# A nanobody against the molybdopterin synthase catalytic subunit

The surface our nanobody covers spans helices, strands and loops, with charged side chains around a patch of aromatic and nonpolar ones. It belongs to the catalytic subunit of molybdopterin synthase from Planctomycetota.

The target: MSAAFSPVLLHEGPLPNDGPAFATGCGAVLTFEGVVRPSEPDGEAVRPLAALRYEAYEPMTTRELDRLRAACAAEFGATLAVEHSVGVVPVGACSFRLRVATPHRAAALACCGAFVDRMKRDVPLWKVPVWA

The starting nanobody: QVQLQESGGGLVQPGSSLRLSCAASGFTGTILSMHWVRQAPGKGPEWVSSINGDDGSTNYATSVKGRFSISRDNPSKTLYLQMNSLRPEDSAVYYCAAVVDYEVGGDDYTLHYRGQGTQVTVSS

The two are predicted to dock like this:
């Protein structure tokens, strides 16, 4: 069991290459990173991006991320650490990092998929294109 | 083109009610959720309420819970915000927002849309 840590962190700008220490004693540790793609749809056409700007609605964004983290931890028997950017994140930079630790691989993969799907639907964290 | 058009704002006295509407059109993807957010002059944006596209479950900011009610009419793709017992601190531009999933060229995208907003002013 790791020492007390903040399981949900918001960062101004791109996430650093390294996250906080994540020592769990589990047999499976999965890291998923969201990276800003070079383009996004604008209506029917795909347009080049310069960046995405992420808007949080505090304290609700952090509370909803933590609520989801705790729910997934209970559902999948997992430990999770969640990092997300706020503000401007240029193309190619990391805006989201999820780490999931479980005893075995299958639960970690399922947990990661569920967390990402639920986060994009339920958590009030807004992205706004900055077009090239 | 995707459009979100808010209406129903106005100038009212404290204790009054207003009902905001947001007409959504031009979506070809799946609406995952819809939201109301608001922004008062000189302040950061504040999330107000959401409704889940799947099961219709709702969530509210503590500041409005018990006074505001979010709903939608799925056939017309219209989102509503019933605002009761309005207070001066509720004065803001209210924006409708949508989170939409869709596929372009074999890739999945989650896109966020926000309307132009409607002004609500609560003043004695």

Structures and outcomes here all come from a predictive model, with nothing measured at the bench. Numbering runs sequentially along each chain, without an antibody scheme. Each design is built on and compared with the template, our best sequence so far.

## Around the target's W126 and K127

We begin with N52Q and H112E, and the design comes out behind in the prediction. In CDR2, Q52 hydrogen bonds to the target's R121 and D122, which asparagine only grazes. In CDR3, E112 stays on target W126 and trades packing against K127 for a salt bridge. Meanwhile, binder L32 leaves target K120. The contacts offer no clear explanation.

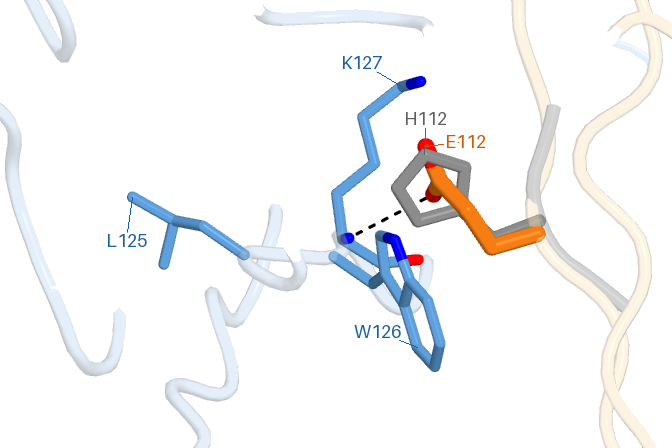
H112E beside target L125, W126 and K127, with the old side chain gray, the new one orange and the target blue. The close-ups each come from a single predicted structure, whose polar contacts are dashed; the text follows the consensus of the predictions, so the two can differ.

H35F with H112W gives a poorer predicted binder. In CDR1, F35 loses histidine's packing on target W126, while W112 keeps W126 but lets go of K127. Binder V99 also leaves W126, so the larger rings may fit badly here.

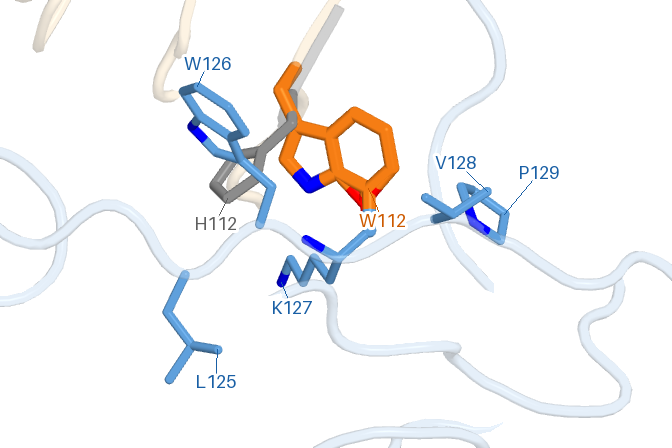
H112W against the target stretch from L125 to P129.

## CDR3 and the target's P41, K120 and R121

Next come Y102E and V104I, both in CDR3, and the design is far less likely to bind, by the model. Both original residues rest on target P41. A carboxylate is probably a poor substitute for an aromatic ring against proline, but the model cannot place this variant reliably, so its contacts are unknown.

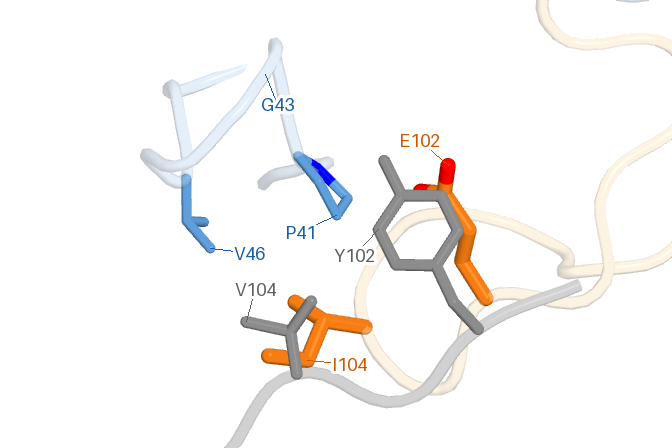
Y102E and V104I laid onto the template's pose, near target P41, G43 and V46.

The pair V104Y and D108P is predicted to be harmful. Position 104 shifts from target P41 to V46, and position 108 loses its backbone hydrogen bond to target R37. Proline may distort the loop, since binder D101 and T110 also lose polar contacts with target K120.

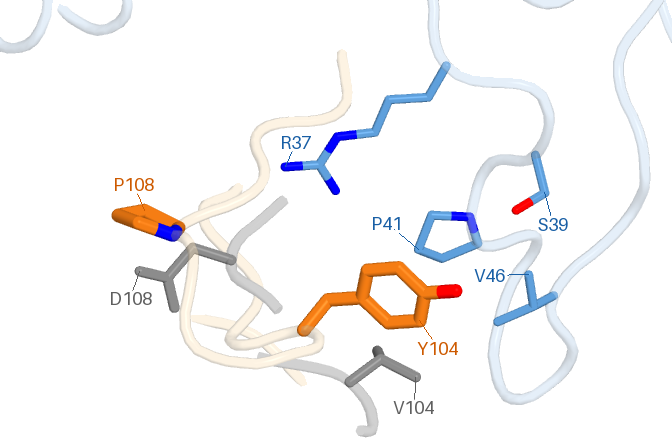
V104Y and D108P with target R37, S39, P41 and V46.

With D54K and T110V, the design falls far behind in the prediction. In the template, CDR2's D54 forms a salt bridge with target R121, and CDR3's T110 hydrogen bonds to target K120. No dependable pose emerges, though lysine facing arginine would plausibly be repelled, and valine has no hydroxyl to offer.

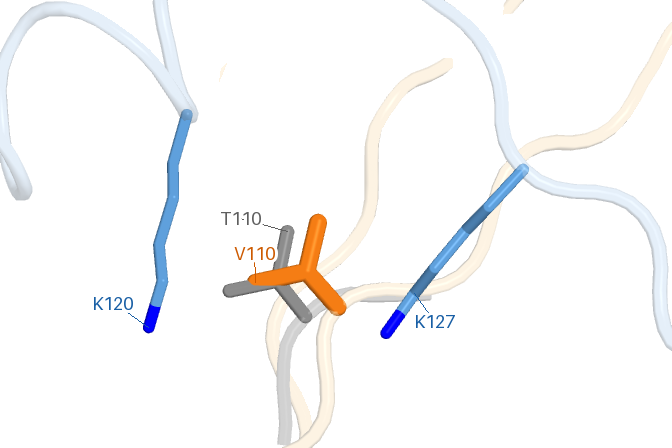
T110V near target K120 and K127.

Swapping in D107Q and Y109Q makes a poorer predicted binder. CDR3 position 107 only skims target R37 either way. Y109 lies across the target's R37, E40 and P41, whereas Q109 hydrogen bonds to R37 and packs only against P41. The broad ring seems to suit this surface better.

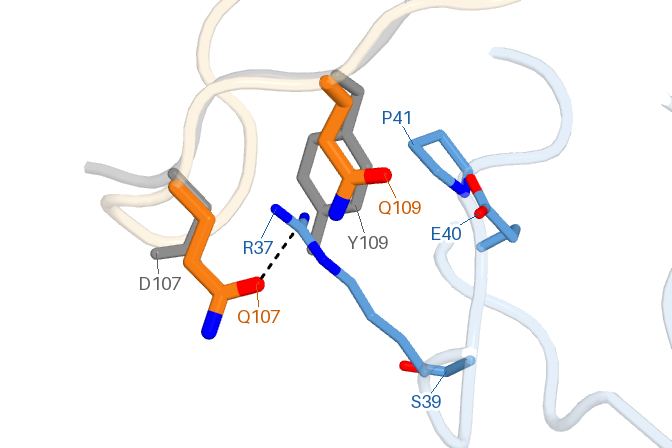
D107Q and Y109Q with target R37, S39, E40 and P41.

N52Q returns alongside V104N, and the model finds binding less likely. Q52 now leans on target R121, but N104 gives up valine's contact with target P41 and finds no lasting replacement. Losing that nonpolar contact may be the cost, although glutamine at 52 could also contribute.

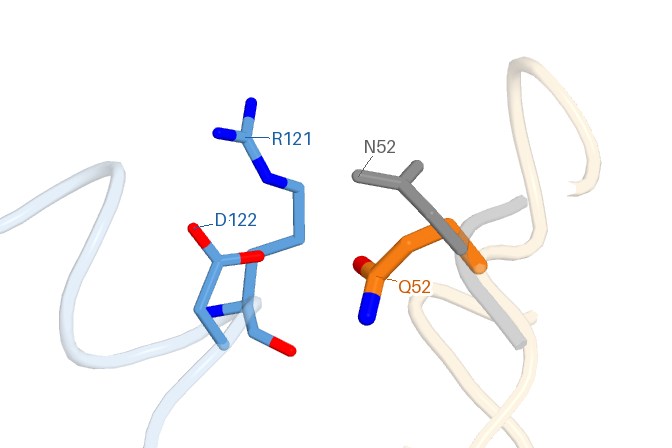
N52Q beside target R121 and D122.

## The nonpolar patch and its charged rim

H35L together with V99E is predicted to be very harmful. The template's H35 and CDR3 residue V99 both pack against target W126. The variant's pose is too uncertain to read, but burying a negative charge beside that ring is a likely penalty.

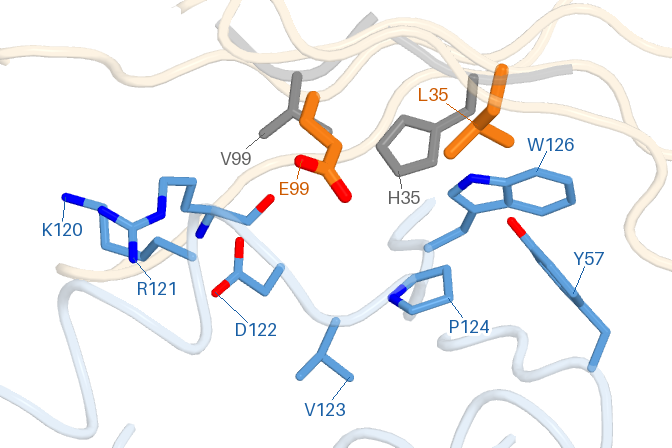
H35L and V99E with target Y57, K120 through P124, and W126.

Now take N59I and D101E: this design comes out ahead in the prediction. In CDR2, N59 hardly reaches the helix carrying target E64, while I59 packs against both M60 and E64. In CDR3, E101 preserves the salt bridge to target K120. Binder N52 and T62 gain hydrogen bonds to target D122 and R63, respectively, though binder T110 loses its bond to K120. The added packing plausibly helps, but neither swap is tested alone. Both enter the template.

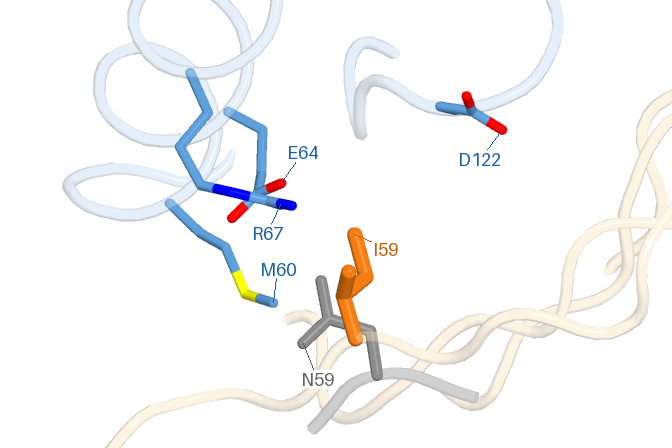
N59I among target M60, E64, R67 and D122.

On that template, Y109E and H112M yield a much poorer predicted binder. E109 gains salt bridges to target R37 and K127, but sits close to the like charge of target E40. M112 retains W126 and a backbone bond to K127, while losing histidine's packing on that lysine. Repulsion and lost packing may outweigh the new charge pairs.

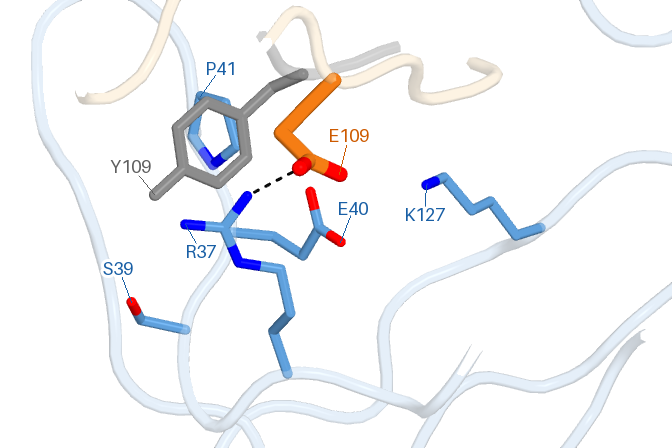
Y109E with target R37, E40, P41 and K127.

N52S with V99T is more likely to bind, by the model. Where N52 packs against target R121 and bonds to D122, the smaller S52 hydrogen bonds to R121. T99 only brushes target W126, on which valine rests. These contacts don't readily explain the gain, but both swaps carry forward.

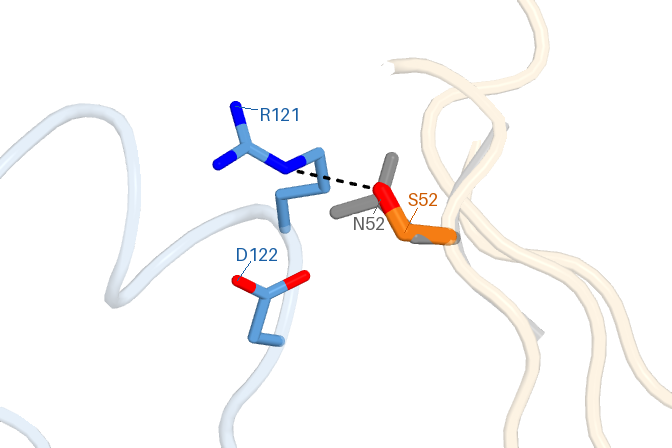
N52S next to target R121 and D122.

The design with I59H and Y113F lands far behind in the prediction. H59 lies against target R67, abandoning isoleucine's place on M60 and E64. At the end of CDR3, position 113 loses only a faint touch on target W126, making the lost helix packing the likelier cause.

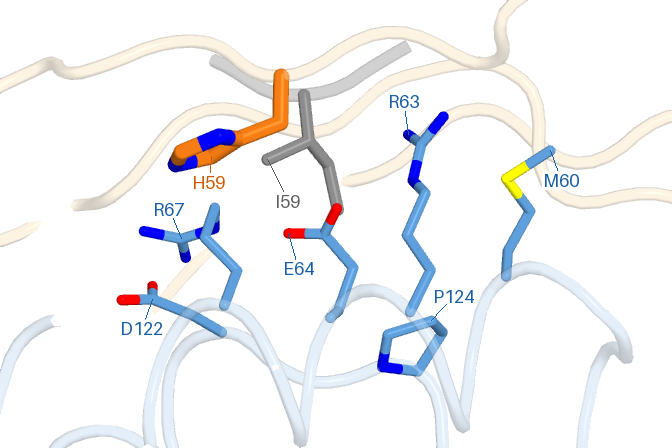
I59H near target M60, R63, E64 and R67.

## From the target's R121 to W126, and the flanking sites

Together, T99Y and L111S are predicted to be helpful. Tyrosine reaches where threonine falls short, packing against target R121 and W126 and hydrogen bonding to the backbone of V123 and L125. Further along CDR3, S111 largely gives up leucine's contact with target P41. The tyrosine's ring and hydroxyl probably drive the gain, though the pair is judged as one. Both join the template.

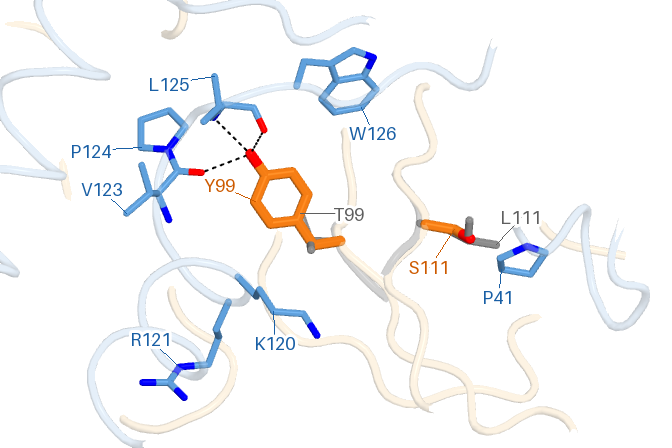
T99Y and L111S with target P41, R121, V123, L125 and W126.

Reverting through I59N and Y99T makes binding much less likely, by the model. N59 hydrogen bonds to target R63 and E64, replacing isoleucine's packing on M60, E64 and P124. T99 loses tyrosine's packing and backbone bonds. This supports the value of I59 and Y99 without separating their shares.

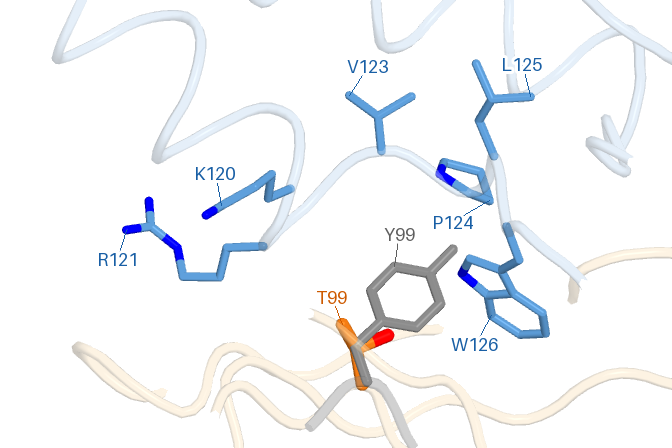
Y99T beside target K120, R121 and V123 through W126.

L32D plus I59V produces a far poorer predicted binder. In CDR1, D32 loses leucine's packing on target R121 and forms no salt bridge in return. The shorter V59 holds target M60 and E64 but misses P124. Nonpolar reach may matter at both sites.

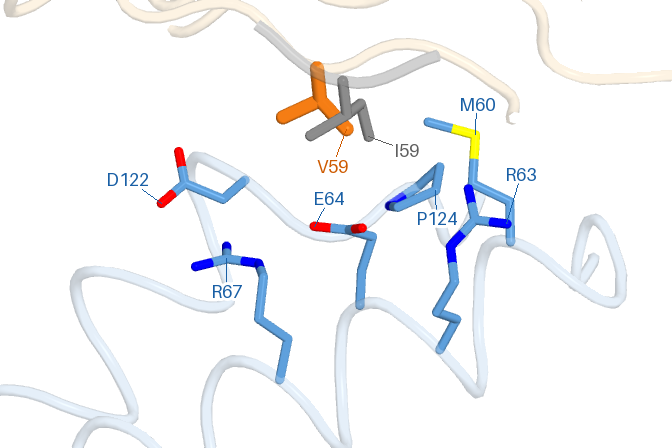
I59V with target M60, E64, P124 and their neighbors.

For D108Y and Y113R, the prediction puts the design far behind. Y108 loses the backbone bond to target R37, and R113 finds no stable partner where tyrosine grazes target G43 and W126. Binder Y99 also loses its bonds to the target backbone, suggesting that the swaps disturb CDR3 more widely.

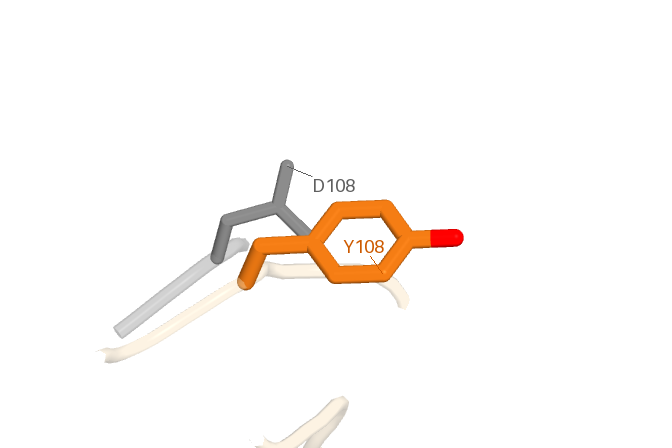
D108Y, with no target residue near enough to draw.

## What this surface wants

The best design is the template reached with T99Y and L111S. It carries N52S, N59I, V99Y, D101E and L111S, and is a far better predicted binder than the start, with a confidently modelled interface.

Its sequence: QVQLQESGGGLVQPGSSLRLSCAASGFTGTILSMHWVRQAPGKGPEWVSSISGDDGSTIYATSVKGRFSISRDNPSKTLYLQMNSLRPEDSAVYYCAAYVEYEVGGDDYTSHYRGQGTQVTVSS

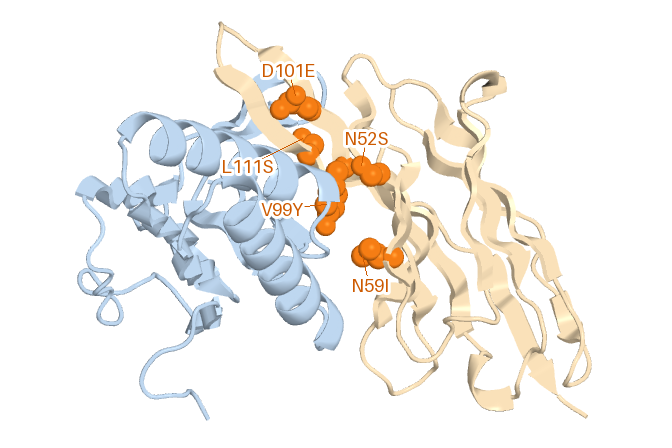
The final complex, with the target pale blue, the binder pale orange and side chains that differ from the start as orange spheres.

Because swaps come in pairs, preferences at single positions remain inferences. The predictions favor covering the target's nonpolar patch: isoleucine at binder position 59 for M60 and P124, and tyrosine at 99 to pack against W126 while bonding to the nearby backbone. Binder W47 and H112 also rest on W126. Around target R121, they favor a binder with nonpolar L32, small polar S52 and acidic D54. Near target R37 and P41, they favor keeping the binder's aromatic Y109 and the backbone bond from D108.

They disfavor designs that put a charge at binder positions 32, 99 or 109, reverse the charge at 54, shorten I59 or make it polar, or replace D108 or H112. On this modelled surface, a new salt bridge or hydrogen bond is no assurance of a gain when it costs well-fitted packing.